# Antibody Fv variants against a transposase domain protein

The target was the transposase IS110-like N-terminal domain-containing protein of Sphaerochaeta halotolerans.

Target sequence: MGNKQREEKIEQLSVGVDLHKSNFTVCVMREDGELLQEEMYRTTDQGYCSFVQRMHGWEEELGCSVALAVETTGNARFFKNWMEGEGFPVVVVNTNKSKVISQSTKKNDRGNA

Starting Fv, numbered sequentially along each chain: VH: QVQLQESGAELVRPGASVKLSCKASGYTFTNGAMNWVKQRPGQGLEWIGNIFPGDGNANYNQKFKDKATLTVDKSSNTAYIQLSSPTSEDSAVYYCTRVVRPGEYWGQGTTLTVSA VL: DIQLTQSPALMSASPGEKVTMTCSASSSVPAVYWYQQKPRSSPKPWIYLTSNLASGVPARFSGSGSGTSYSLTISSMEAEDAATYYCQQRLDLPLTFGGGTKLELK

In silico complex, binder last:
């Protein structure tokens, strides 16, 4: 009956957001890299509100915390401000760096698989 | 059980820098943002800014950019607001607040009085 | 900055009356958040994302609206509802609150 688990640890879900003019796609991943789901929302006030509600649902249902990542695009700054205003941490990913990482990942997957 | 415990009331002279604290418990401190809100006596609410304890990044209301500095100490789960060069305009109740989904929690408030 | 204008600044209602107060935004927002504050107490989260009641909020409360026009309604006033109510927007930094509506028991 040891007290070796002194820190309460809540799993963080990583949610990647791909912003486009008419819609955005979210990719929800567990800490171990497992893809839980992909969802699509309209790029409208109601779509964003639905996404905020959905994130609340994930935190409640799964007992987790949500962290967001979004590519540097036209609306990324506005998205970051709002989601941070709602209390969700947002990392804006550099588009040029993302392209390099994506190309590198594709080559590695083919070569190393 | 989520709790935000703020430091006790402060009485300071004008110009003497002051640092108020907000100790968090009952959730993972590094998730989400801690917000700070000012309320002058008999007045409404003003958002000062917020800070994300995970990386220390802060956003400030431009009105308070030269007045307030937000910091965190992850080892003690404590958020701080430091007020530089206080004047009577800074006499107010200061709240720390944050969302821990699905709830939102507010500290009890710290009364700051700046008196000559 | 997005300004929120609450109306009326002061109102009173007798027990059982329907109460409606408004929050008007200077530009369109997707949602507002409501707080109840009583004297010598911190604000209490009351309604989030326009229409969702916070935990413990009586069902006689409701929120509605869109765009620039939002409201908080009490279907039947009770003495304990006397308080000041604030709305907030979270779309754009700085986060801003309305000036408040003080609701008194008549």
């Amino acid at each position: 009956m040891g007290n070796k688990q002194r820190e309460e640890k809540i799993e963080q879900l990583s949610v990647g957001v791909d912003l486009h003019k008419s819609n955005f796609t979210v990719c929800v991943m567990r800490e171990d890299g497992e893809l839980l789901q992909e969802e699509m929302y309209r790029t409208t006030d109601q779509g964003y509100c639905s996404f905020v509600q959905r994130m609340h649902g994930w935190e409640e249902e799964l007992g987790c915390s949500v962290a967001l990542a979004v590519e540097t695009t036209g609306n990324a700054r506005f998205f970051k401000n709002w989601m941070e205003g709602e209390g969700f941490p947002v990392v804006v990913v550099n588009t040029n760096k993302s392209k390099v990482i994506s190309q590198s990942t594709k080559k590695n997957d083919r070569g190393n698989a | 059980q989520v709790q935000l415990q703020e430091s006790g009331a402060e009485l300071v002279r004008p110009g003497a820098s002051v640092k108020l604290s907000c100790k968090a418990s009952g959730y993972t401190f590094t998730n989400g943002a801690m917000n700070w809100v000012k309320q002058r006596p008999g007045q409404g609410l003003e958002w000062i800014g917020n800070i994300f304890p995970g990386d220390g990044n802060a956003n400030y209301n431009q009105k308070f950019k030269d007045k307030a500095t937000l910091t965190v100490d992850k080892s003690s789960n404590t958020a701080y607001i430091q007020l530089s060069s206080p004047t009577s305009e800074d006499s107010a109740v200061y709240y720390c607040t944050r969302v821990v989904r699905p709830g939102e929690y507010w500290g009890q408030g710290t009364t700051l009085t700046v008196s000559a | 900055d997005i300004q929120l204008t609450q109306s009326p600044a002061l109102m009173s209602a007798s027990p059982g009356e329907k109460v409606t107060m408004t929050c008007s935004a200077s530009s369109s927002v997707p949602a507002v958040y409501w707080y109840q504050q009583k004297p010598r107490s911190s604000p209490k989260p009351w309604i989030y994302l326009t229409s969702n009641l916070a935990s413990g909020v009586p069902a006689r409360f409701s929120g509605s609206g869109s765009g620039t026009s939002y409201s908080l309604t009490i279907s039947s006033m009770e003495a304990e509802d006397a308080a000041t109510y604030y709305c907030q927007q979270r779309l754009d930094l700085p986060l801003t609150f309305g000036g408040g509506t003080k609701l008194e028991l008549k």

All structures were predicted, and every binding outcome was inferred from them rather than measured.

## Trial 1: heavy Y27W + heavy G32N + light N52L

In CDR-H1, heavy Y27 had no stable target contact and heavy G32 grazed target G87. Light N52 (CDR-L2) hydrogen-bonded to target Q53. Predicted binding showed a large gain over the starting design, and this variant became the parent sequence.

Heavy N32 hydrogen-bonded to target E59, light L52 rested against Q53, and heavy W27 remained unengaged. Heavy N31 also bonded to target Q12, and heavy A33 settled against G87. An amide able to reach a carboxylate plausibly helped, although no change was isolated.

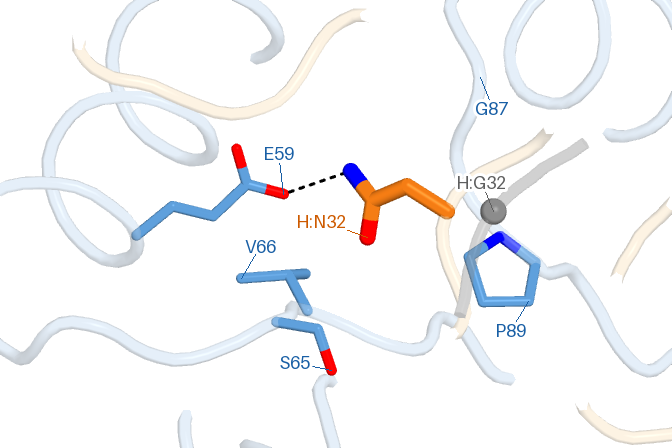
Heavy G32N near target E59, S65 and G87, with the old side chain gray, the new one orange and target residues blue. Throughout, dashed lines are the polar contacts of just the one model drawn; some don't hold up in repeat predictions, and the text doesn't count them.

## Trial 2: heavy P102H

Heavy P102 (CDR-H3) lay against target E60, on a helix. Following the change, the Fv was predicted to bind about as strongly as before, and the parent sequence was kept.

H102 only brushed E60, while light L91 gained a backbone hydrogen bond with target W82 and light D92 bonded to N81. These gains may have offset the looser packing.

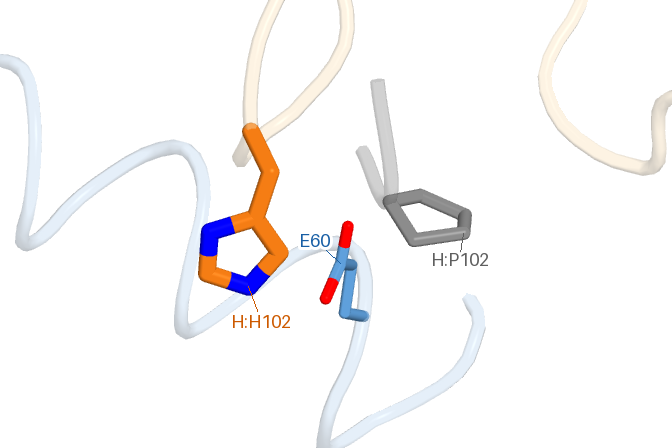
Heavy P102H beside target E60, with the earlier binder superposed on the new pose.

## Trial 3: heavy F29W + heavy F52I + light L91V

Heavy F29 (CDR-H1) had no lasting contact, heavy F52 (CDR-H2) covered target E84, G87, F88 and P89, and light L91 (CDR-L3) met F78 and W82. With these changes, the Fv ended up a weaker predicted binder and was set aside.

Heavy W29 stayed unengaged and light V91 kept its aromatic partners, but heavy I52 reached only E84. The pose moved, and heavy N31, A33 and N59 lost contacts. Removing the ring that spanned the target's G87–P89 loop was the likeliest cause.

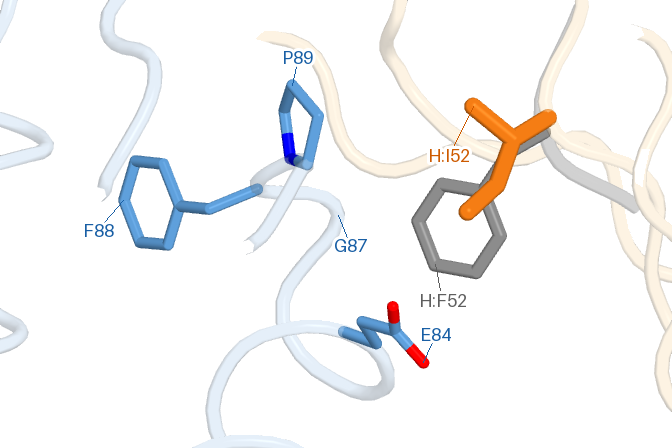
Heavy F52I with target E84, G87, F88 and P89.

## Trial 4: heavy V100L + heavy P102H

In CDR-H3, heavy V100 grazed target E59 and heavy P102 lay against E60. The variant was predicted to bind better and became the parent sequence.

L100 lightly touched target H56 and E59, H102 rested on H56, and heavy R101 gained a backbone hydrogen bond to H56. Since P102H alone had been neutral, leucine probably helped seat the loop against this helix, either independently or together with histidine.

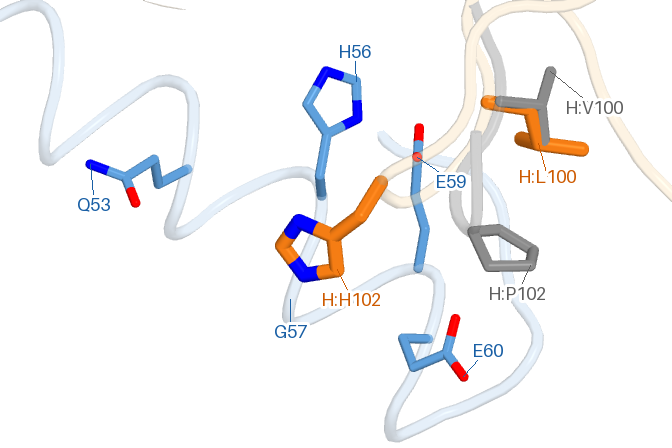
Heavy V100L + P102H near target H56, E59 and E60, with the earlier binder superposed on the new pose.

## Trial 5: heavy A33Q + heavy N50E + light P30S

Heavy A33 (CDR-H1) sat against target G87, sharing a backbone hydrogen bond, and heavy N50 (CDR-H2) bonded to the E84 backbone. Light P30 (CDR-L1) contacted D45 and W82. In silico, the changes sharply lowered affinity and were discarded.

No reliable pose emerged. Crowding at G87, an added negative charge near E84 and lost proline packing against W82 were all possible causes.

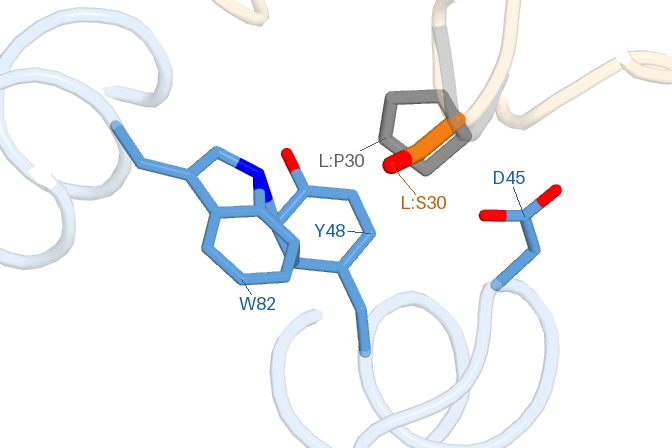
Light P30S near target D45 and W82, with the variant superposed on the earlier pose.

## Trial 6: light R90N

Light R90 (CDR-L3) lay along target E86 and formed a salt bridge with it. The predicted result was a loss of binding relative to the parent sequence, which was retained.

N90 contacted G85 instead. Heavy N50 lost its hydrogen bond to target E84 and heavy R101 its bond to H56, despite new contacts from heavy F29 and light L91. A short, neutral amide apparently could not replace the charge pair.

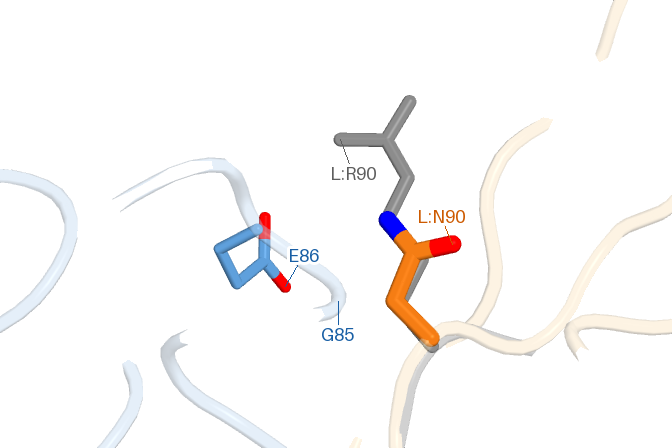
Light R90N with target G85 and E86.

## Trial 7: light L52I

Light L52 rested against target Q53. After the change, modelled binding was about as strong as before, and leucine was kept.

I52 contacted the same glutamine, suggesting that this part of the helix did not discriminate between the two aliphatic shapes.

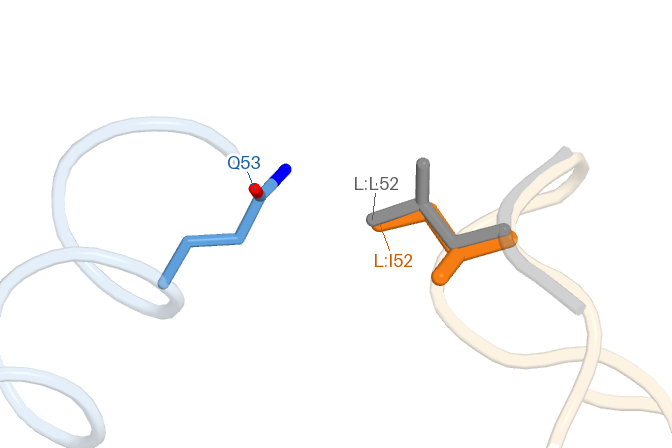
Light L52I beside target Q53.

## Trial 8: heavy F52V + light L49R

Heavy F52 spanned target E84 and the G87–P89 loop, while light L49 (CDR-L2) lay against helical C49, V52 and Q53. Swapping in both changes gave a much weaker predicted binder, which was not carried forward.

The Fv could not be placed with confidence. Valine removed a broad aromatic surface, and arginine brought charge to a largely nonpolar patch, so either could have been responsible.

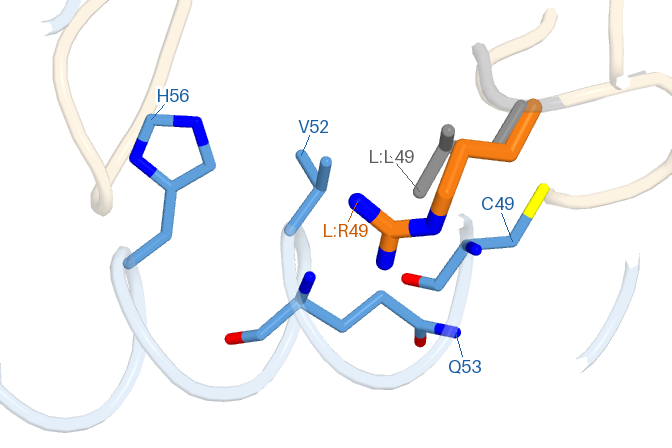
Light L49R near target C49, V52 and Q53, with the variant superposed on the earlier pose.

## Trial 9: heavy N57M + heavy R101D + light R90Y

Heavy N57 (CDR-H2) skimmed target K80 and E84. Heavy R101 lay against E59 and E60, with backbone hydrogen bonds to H56 and E59, and light R90 paired with E86. The variant was predicted to bind far worse and was dropped.

Its pose was too uncertain to assign contacts. Removing both arginines and adding an aspartate probably clashed with this glutamate-rich surface, although the individual effects were unresolved.

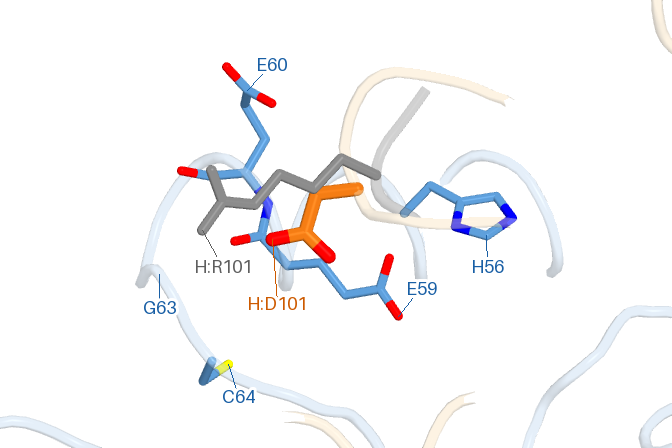
Heavy R101D near target H56, E59 and E60, with the variant superposed on the earlier pose.

## Trial 10: heavy N31K + light A31S + light R90Y

Heavy N31 (CDR-H1) hydrogen-bonded to target Q12 on a strand, light A31 (CDR-L1) grazed C49, and light R90 bridged to E86. Computed affinity fell steeply, and the parent sequence stood.

No dependable pose was obtained. Losing the E86 salt bridge was a plausible contributor, as with R90N, but the other changes may have added to the decline.

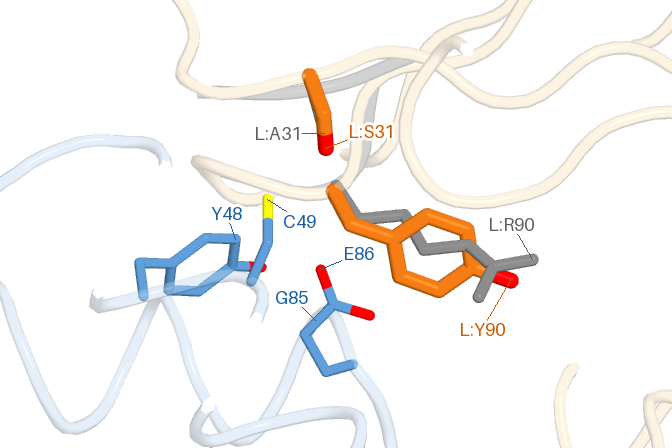
Light R90Y + A31S near target C49, G85 and E86, with the variant superposed on the earlier pose.

## Trial 11: heavy A33P

Heavy A33 fitted against target G87, backbone bonded to backbone. The prediction was a large loss of binding relative to the parent sequence, so alanine was retained.

P33 still touched G87, but the hydrogen bond disappeared, as did bonds from heavy N50 and R101. Proline lacks a backbone NH and restricts loop geometry, either of which could have broken the pairing.

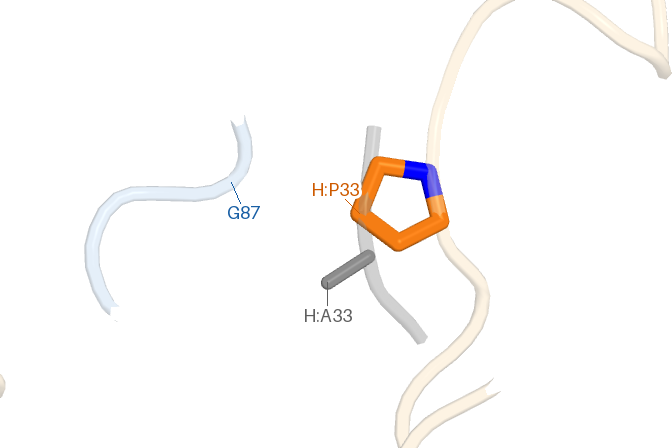
Heavy A33P beside target G87.

## Trial 12: heavy F29Y + heavy F52V + light L49I

Heavy F29 had no persistent contact, heavy F52 covered target E84 and G87–P89, and light L49 met C49, V52 and Q53. Following these changes, the Fv was expected to bind much more weakly and was set aside.

Light I49 kept its partners, whereas neither heavy Y29 nor V52 engaged steadily. In a displaced pose, heavy A33 left target G87 and heavy N32 traded E59 for the G87 backbone. Every variant lacking heavy F52 had fared worse, implicating its ring without isolating it.

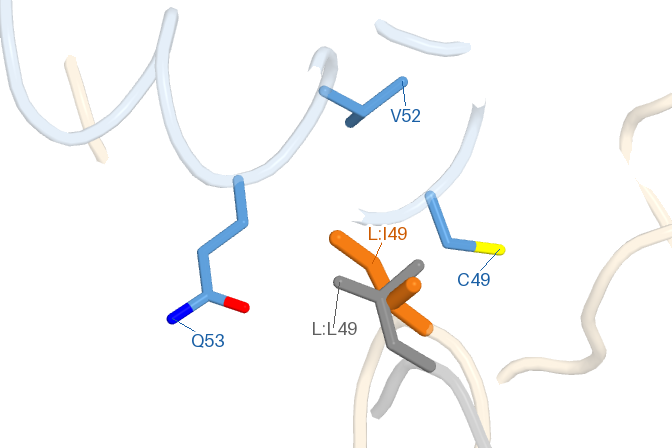
Light L49I with target C49, V52 and Q53.

## Trial 13: heavy H102R

Heavy H102 rested on target H56. With arginine swapped in, the Fv was predicted to bind much like the parent sequence, which was kept.

R102 preserved the H56 contact and added a salt bridge to E60. The cost of desolvating and ordering a flexible, charged side chain may have cancelled the benefit.

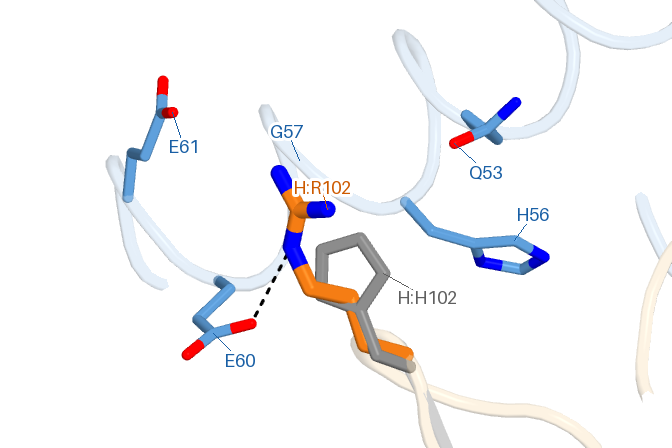
Heavy H102R with target H56 and E60.

## Trial 14: heavy A33Y

Heavy A33 held its close contact and backbone bond with target G87. The variant bound far worse in the prediction and was discarded.

Y33 instead lay against target E84 and hydrogen-bonded to it. The pose shifted, heavy N50 and F52 lost their contacts with E84, and heavy N32 released E59. The ring was probably too bulky for the space beside G87. As with proline, disrupting the backbone pairing appeared costly.

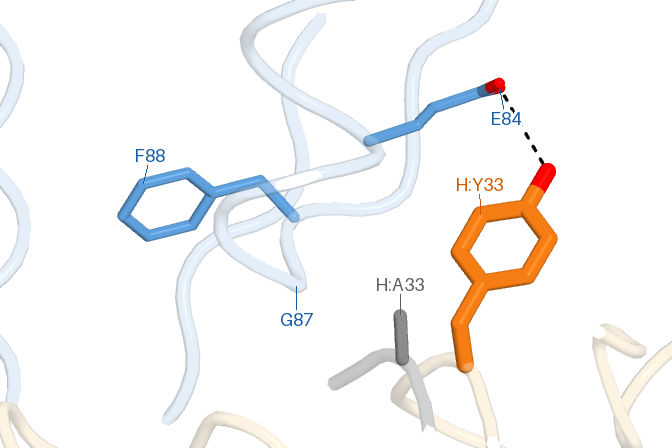
Heavy A33Y with target E84, G87 and F88.

## Trial 15: heavy F29W

Heavy F29 made no consistent target contact. In silico, the change left affinity essentially unaltered, and it was not adopted.

W29 was likewise unengaged. Heavy N57 gained a hydrogen bond to target E84, while light P30 lost contact with W82. This tolerance suggested that F29W had contributed little to the loss in trial 3.

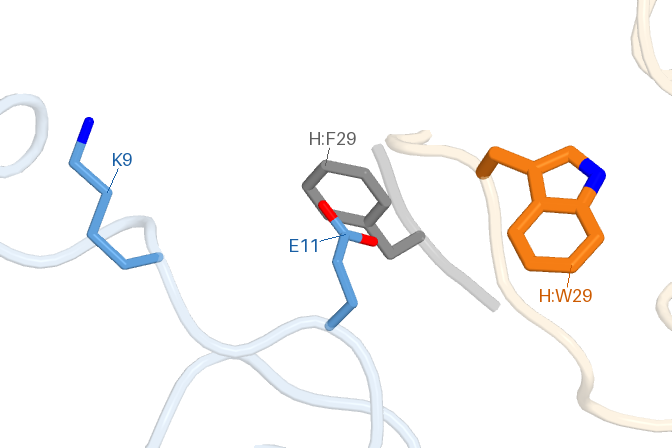
Heavy F29W with target K9 and E11.

## Trial 16: light L93R

Light L93 (CDR-L3) brushed target N81 and G85. Predicted binding showed a gain over the parent sequence, and the change was kept.

R93 only grazed target E84. Elsewhere, heavy H102 bonded to the G57 backbone, light Y33 bonded to W82, and light P30 reached F78, while heavy N50 and N59 lost their bonds to E84. Attraction to the acidic surface may have helped, but the contacts of R93 did not explain the gain.

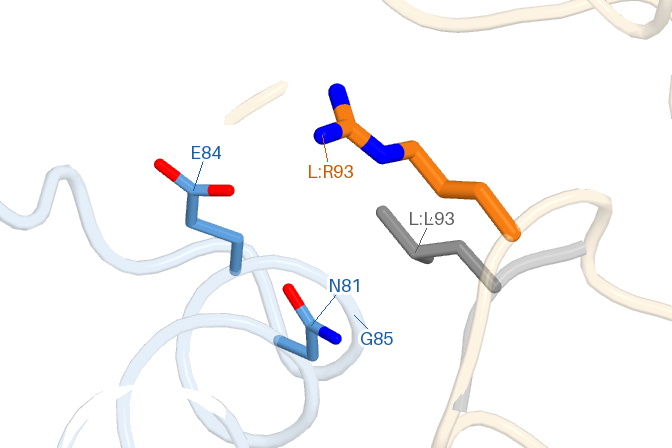
Light L93R with target N81, E84 and G85.

## Final design and target preferences

The best design carried heavy Y27W + G32N + V100L + P102H and light N52L + L93R. It was predicted to bind far better than the starting Fv, with a confidently modelled interface.

Final sequence: VH: QVQLQESGAELVRPGASVKLSCKASGWTFTNNAMNWVKQRPGQGLEWIGNIFPGDGNANYNQKFKDKATLTVDKSSNTAYIQLSSPTSEDSAVYYCTRVLRHGEYWGQGTTLTVSA VL: DIQLTQSPALMSASPGEKVTMTCSASSSVPAVYWYQQKPRSSPKPWIYLTSLLASGVPARFSGSGSGTSYSLTISSMEAEDAATYYCQQRLDRPLTFGGGTKLELK

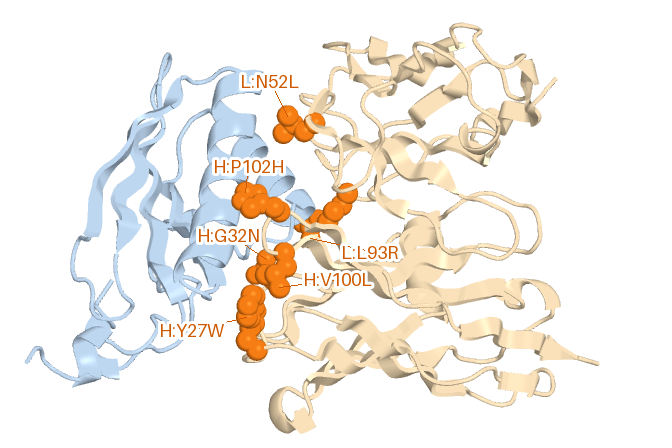
The final complex, with the target pale blue, the binder pale orange and side chains differing from the start shown as orange spheres.

The predictions favored a close fit to the target's G87–P89 loop, with a small, backbone-bonding alanine at heavy 33 and, on evidence from combined changes, an aromatic ring at heavy 52. On the acidic helices, they favored arginine at light 90, paired with E86, and at light 93, near E84. Heavy N32 and R101 engaged E59, with leucine favored at heavy 100 alongside H102.

Nonpolar side chains covered the remaining patches: light L49 and L52 along target C49, V52 and Q53, and light P30 and L91 against F78 and W82. Isoleucine at light 52, arginine at heavy 102 and tryptophan at heavy 29 were tolerated without benefit. The predictions argued against proline or bulk at heavy 33 and against removing light R90. Less conclusively, they disfavored smaller aliphatic residues at heavy 52 and negative charge facing the target's glutamates.